Designing a minibinder against Cas2

The target is the CRISPR-associated endoribonuclease Cas2 from Thermodesulfobacteriota, and the binder is a helical protein of 72 residues.

Target sequence: MSELWVITYDISNDKARREVADCLKNYGQRVQYSIFECHISRTELTRLRSEIVSRIEKDDSVRYYFVCKWCEQKIGRQGRGKLTADPDFFRL

Starting binder: SGGLTEEDMLRLLLLFQSHAQEVEDPEDRRVAKANLRRFMRDAEEFRRRKGIRFSSETKEAIAEGERILRSS

The site spans target strands carrying Asp10, Ile35, Arg63 and Tyr65, the adjoining loops, and a helix bearing Trp70 and Lys74. All structures and outcomes here are computer predictions, untested by experiment. Each mutant carries substitutions in the binder and is compared with the template, the best design so far.

1. Introducing Val31Trp leaves predicted affinity about unchanged. In the binder's second helix, the large indole meets the target's Phe66 just as valine does, finding no additional partner. The starting design remains the template.

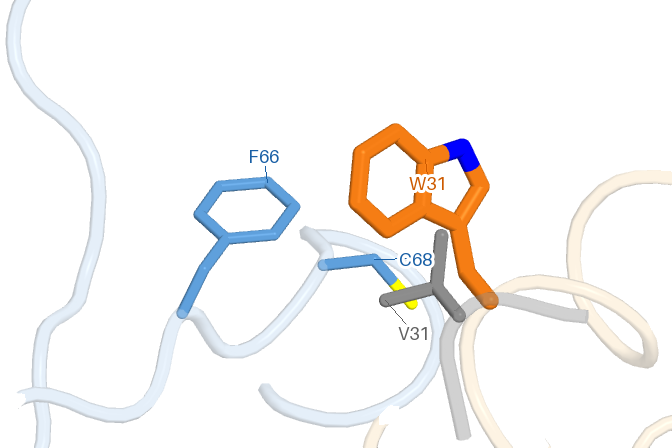
Val31Trp beside target Phe66 and Cys68, with the old side chain gray, the new one orange and target residues blue. Only one of the repeated predictions is pictured each time, with dashes for its possible hydrogen bonds; the discussion ignores those that don't recur across predictions.

2. The Leu4Pro/Asp8Asn/Glu22Pro mutant is predicted to perform far worse than the template and is dropped. In the template, loop residue Leu4 makes a backbone hydrogen bond to target Asp10, while in the first helix Asp8 touches target Ile35 and Glu22 pairs with target Lys74. Proline lacks a backbone NH and may disturb either spot, but the mutant has no reliable pose to interpret.

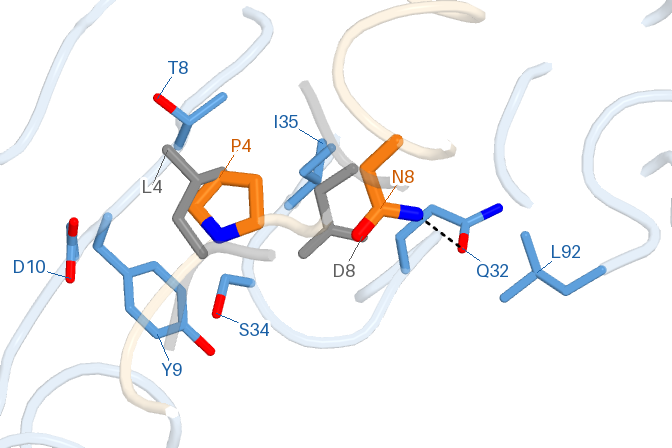
Asp8Asn and Leu4Pro near target Thr8, Asp10, Gln32 and Ile35.

3. With Gly2Glu, predicted engagement with the target intensifies, and this mutant becomes the template. Both residues, in the binder's opening loop, only graze target Arg17, Tyr33 and Ser34. An acid near arginine is plausibly favorable, but the contacts do not establish the cause.

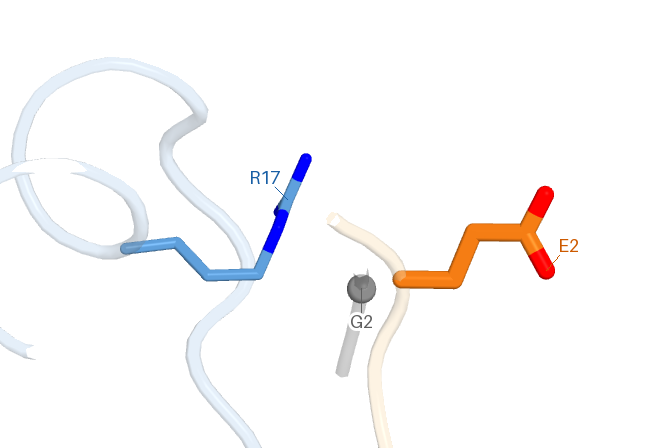
Gly2Glu beside target Arg17.

4. For Leu15Ile/Val31Ser, the prediction is an affinity gain, and both are kept. In the first helix, Ile15 retains leucine's contacts with target Phe90 and Leu92 but loses Ile75, and the small Ser31 scarcely reaches target Phe66. Binder Ser18 gains a hydrogen bond to target Lys74, which may help, though neither substitution can be credited alone.

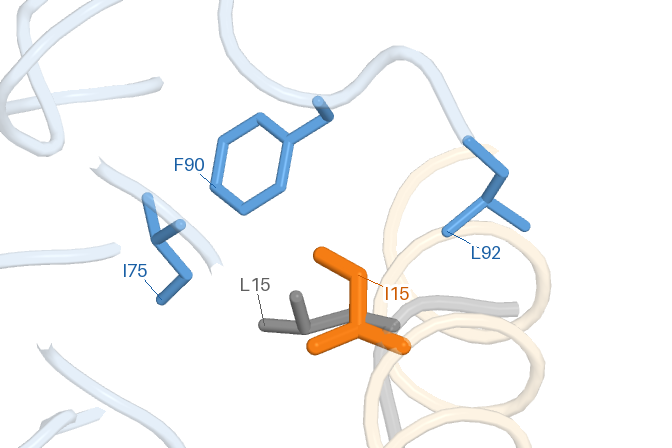
Leu15Ile among target Ile75, Phe90 and Leu92.

5. Introducing Asp8Lys sharply lowers predicted affinity, so the template stands. The side chain trades target Ile35 for Gln32, and binder Leu4 loses touch with target Thr8 and Ser34. A loosened opening loop may outweigh a new salt bridge between binder Arg11 and target Asp86.

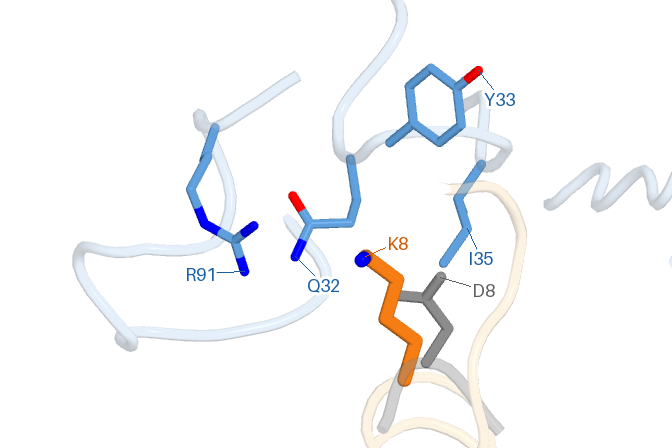
Asp8Lys near target Gln32, Tyr33 and Ile35.

6. The Gly3Arg/Glu7Pro mutant outperforms the template in the prediction and replaces it. Where glycine only brushes target Ser34, Arg3 forms a salt bridge with target Asp10, hydrogen-bonds to the Ile11 backbone and lies against Ser12 and Arg17, despite the latter's like charge. Position 7, early in the first helix, makes no lasting contact either way. Arginine is the likelier contributor, although it is not tested alone.

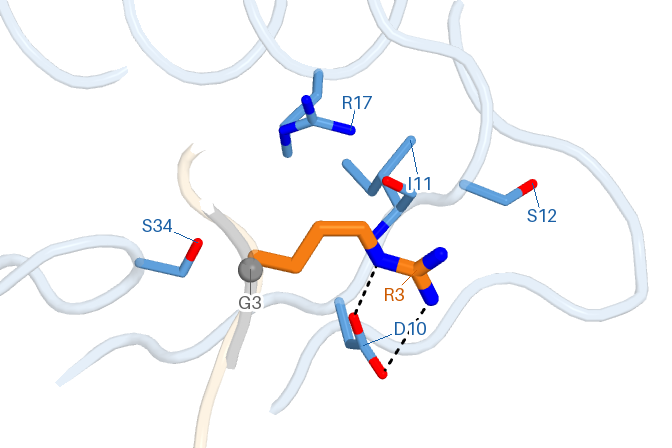
Gly3Arg with target Asp10, Ile11, Ser12 and Arg17.

7. With Phe39Leu, modelled engagement strengthens, giving a new template. Leucine rests against target Tyr65 from the second helix, as phenylalanine does, so an aromatic ring seems unnecessary here. Binder Arg49 adds contact with target Asp10 while Arg3 loses its bond to the target's Ile11 backbone, leaving the gain without a clear explanation.

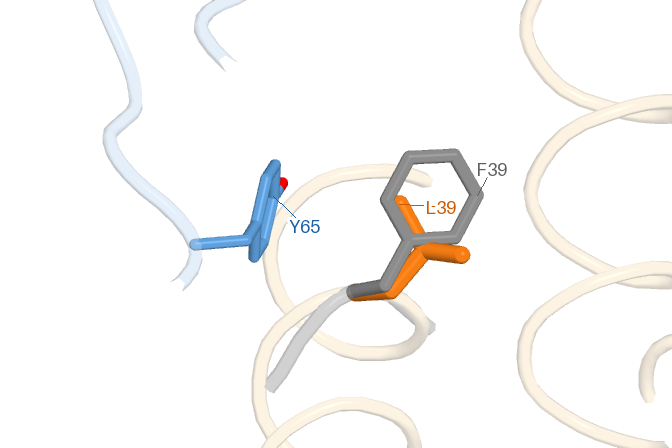
Phe39Leu against target Tyr65.

8. For Leu4Met/Asn35Leu, the prediction is a large affinity loss, and neither is kept. In the template, Leu4 sits against target Asp10 and Ile35, and Asn35 in the second helix hydrogen-bonds to the target's Phe66 backbone. A leucine side chain cannot make that bond, which is a possible cause, but the mutant's pose is too uncertain to tell.

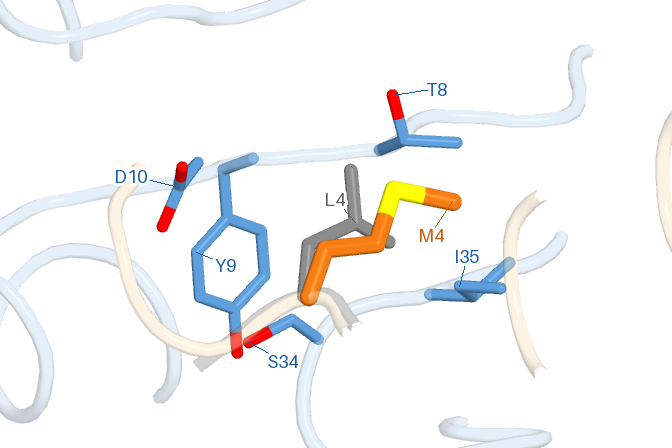
Leu4Met near target Thr8, Asp10 and Ile35, with the mutant laid onto the earlier design's pose.

9. Introducing Glu2Gln/Asp8Leu greatly reduces predicted affinity, and the template is retained. Gln2 preserves the contacts with target Tyr33 and Ser34 but loses the one with Arg17 that Glu2 makes in this template. Leu8 touches target Gln32, Tyr33 and Ile35 but gives up aspartate's hydrogen bond to Gln32. Removing either acid could be responsible.

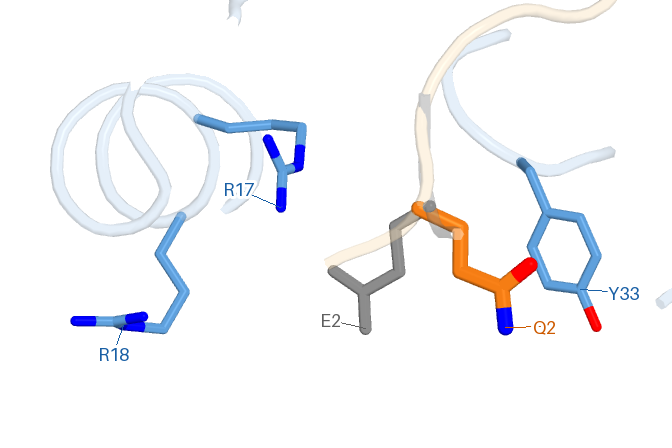
Glu2Gln near target Arg17, Arg18 and Tyr33.

10. The Asp8Lys/Asn35Thr/Leu39Phe mutant is predicted to perform better than the template and takes its place. Lys8 exchanges aspartate's bond to target Gln32 for one to the Tyr33 backbone. Thr35 preserves the bond to the target's Phe66 backbone and adds contact with Tyr65, which the restored Phe39 also touches. Binder Leu4 gains a backbone hydrogen bond to target Ser34. Since Asp8Lys alone fares badly in mutant 5, its effect apparently depends on the surrounding sequence.

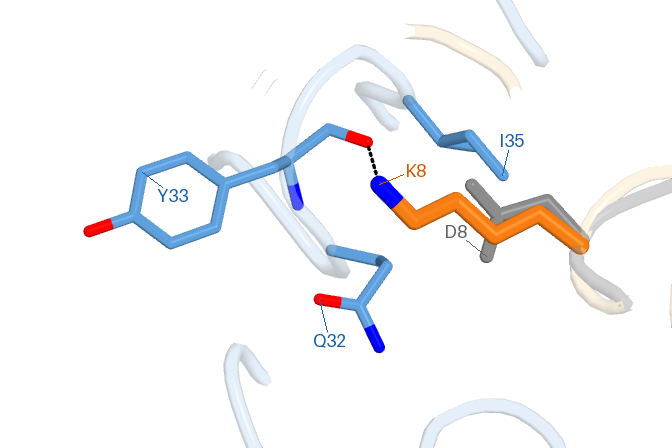
Asp8Lys beside target Gln32, Tyr33 and Ile35.

11. With Glu2Tyr/Lys50Ala, predicted engagement fades steeply, so both are discarded. Glu2 now has a salt bridge to target Arg17, and Lys50 in the second helix has one to target Asp10. Both vanish, the binder shifts, and Tyr2 lands on target Ser61 and Arg63. Binder Arg49 also loses its bridge to Asp10, suggesting that these charge pairs help position the binder.

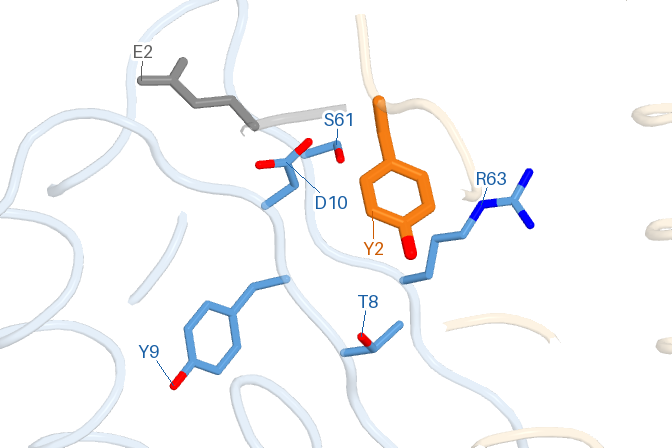
Glu2Tyr with target Asp10, Ser61 and Arg63, the old binder laid onto the new pose.

12. For Glu22Ala/Ser31Glu/Glu45Gln, the prediction is little change in affinity, and the template stays. Ala22 gives up contact with target Trp70 and the salt bridge to Lys74, while Gln45 in the second helix gives up one to target Arg63. Glu31 makes fuller contact with target Phe66 than serine does. These two bridges appear dispensable, unless the new contacts compensate.

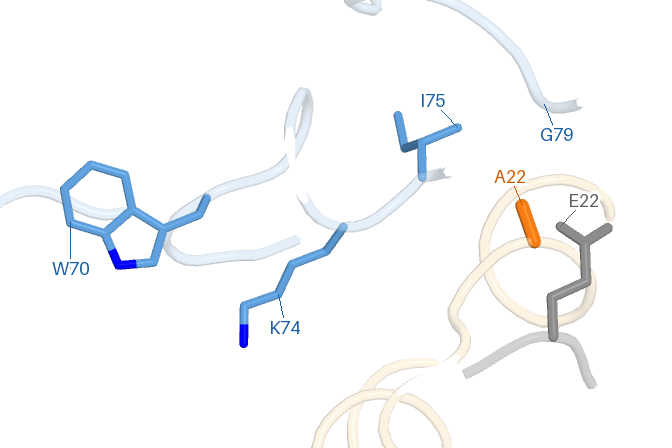
Glu22Ala near target Trp70, Lys74 and Ile75.

13. Introducing Phe16Ile/Arg38Lys/Asp42Ser lowers predicted affinity drastically, and the mutant is set aside. In the template, Phe16 in the first helix covers target Val6 and Tyr65. In the second helix, Arg38 only skims the target, whereas Asp42 pairs with target Arg63 and hydrogen-bonds to Tyr65. Losing the ring or the acid could matter, but no dependable pose emerges.

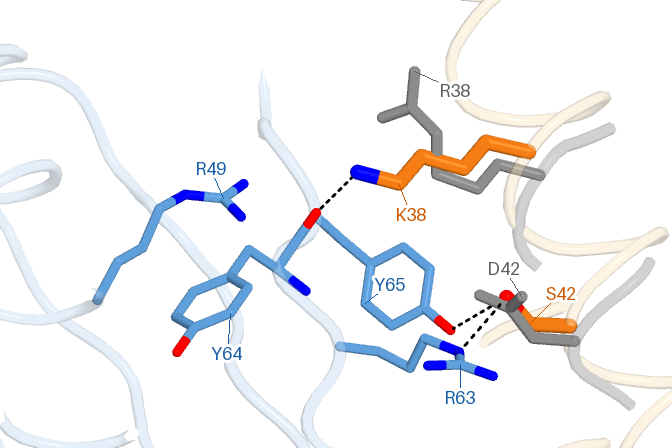
Asp42Ser and Arg38Lys near target Arg63, Tyr64 and Tyr65.

14. The Arg3Ala/Leu12Val mutant falls far below the template in the prediction and is not kept. Alanine loses arginine's whole network around target Asp10 and Ile11, and the binder shifts. Val12 in the first helix still touches target Ile35, as leucine does. This points toward position 3, in agreement with mutant 6, without isolating it.

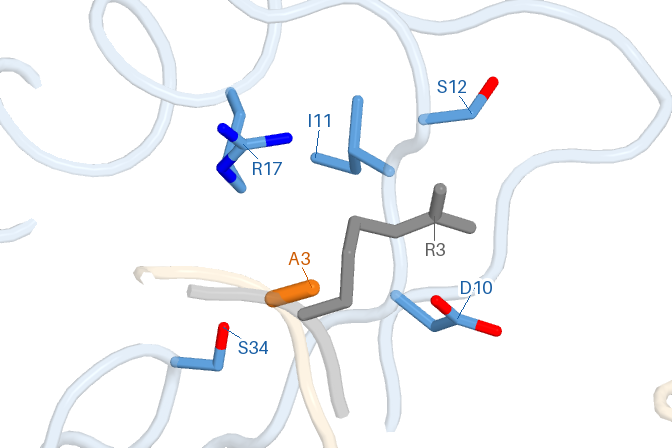
Arg3Ala near target Asp10, Ile11, Ser12 and Arg17.

15. With Phe16Thr, modelled engagement weakens greatly, and phenylalanine stays. The small, polar threonine makes no lasting contact where the ring covers target Val6 and Tyr65. This single substitution suggests that the patch needs a large hydrophobic partner, which could also account for mutant 13.

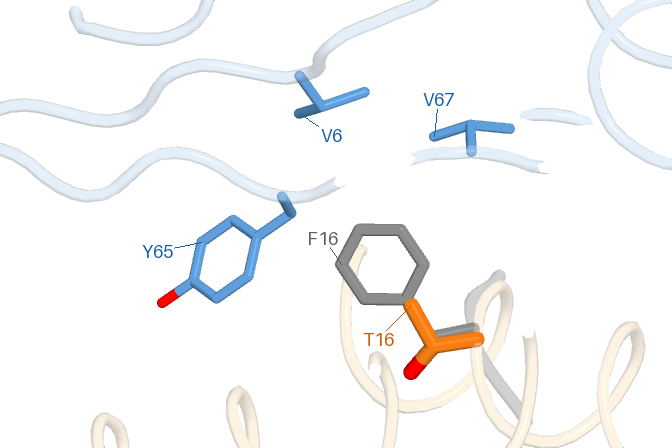
Phe16Thr near target Val6, Tyr65 and Val67.

16. For Lys8Ile, the prediction is an affinity loss, so lysine is retained. Isoleucine touches target Gln32, Tyr33 and Ile35 but lacks the hydrogen bond to the Tyr33 backbone. Binder Glu2 and Leu4 also lose their bonds to target Arg17 and Ser34, respectively. As with leucine in mutant 9, nonpolar contact seems a poor replacement for a hydrogen bond here.

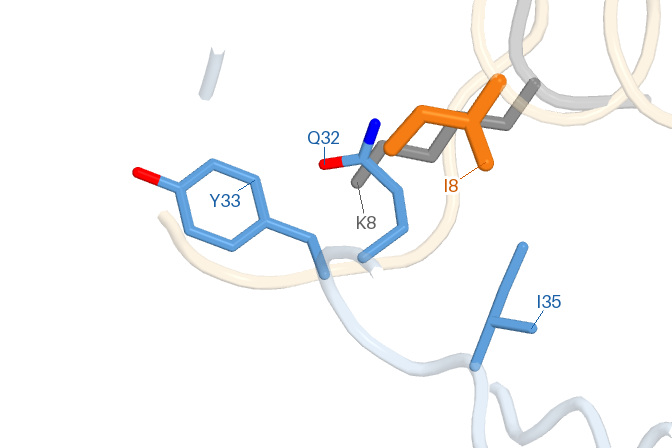
Lys8Ile beside target Gln32, Tyr33 and Ile35.

The best design overall is mutant 10, which carries Gly2Glu/Gly3Arg/Glu7Pro/Asp8Lys/Leu15Ile/Val31Ser/Asn35Thr relative to the start. It is predicted to bind far better than the starting design, with a confidently modelled interface.

Final binder: SERLTEPKMLRLLLIFQSHAQEVEDPEDRRSAKATLRRFMRDAEEFRRRKGIRFSSETKEAIAEGERILRSS

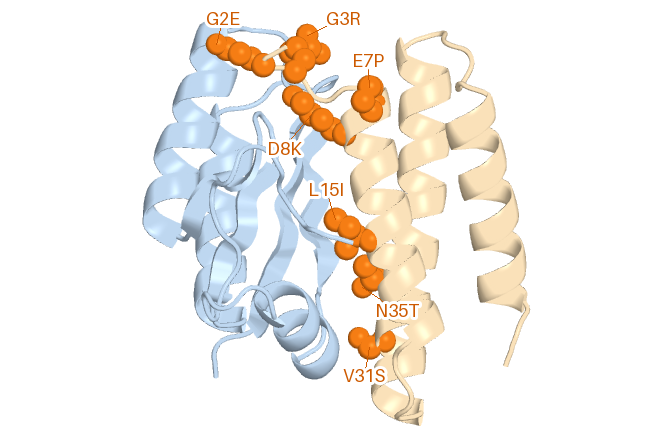
The final complex, with the target pale blue, the binder pale orange and side chains that differ from the start as orange spheres.

The predictions favor a binder that holds both a hydrophobic patch and a charged region of Cas2. Over target Val6 and Tyr65, they favor a large hydrophobic residue, Phe16, supported by phenylalanine or leucine at binder position 39. Nearby, the favored designs keep asparagine or threonine at 35 for the target's Phe66 backbone, and Asp42 for target Arg63 and Tyr65. In the charged region, they present Arg3, Arg49 and Lys50 to target Asp10, and Glu2 to target Arg17, although most of this evidence comes from combined substitutions.

Position 8 seems best served by a polar side chain that can hydrogen-bond to target Gln32 or Tyr33, with the choice depending on context. Position 31 tolerates varied side chains, and the acids at 22 and 45 appear optional. The predictions argue against shrinking Phe16, placing nonpolar residues at 8 or 35, and stripping the charges that face target Asp10 and Arg17.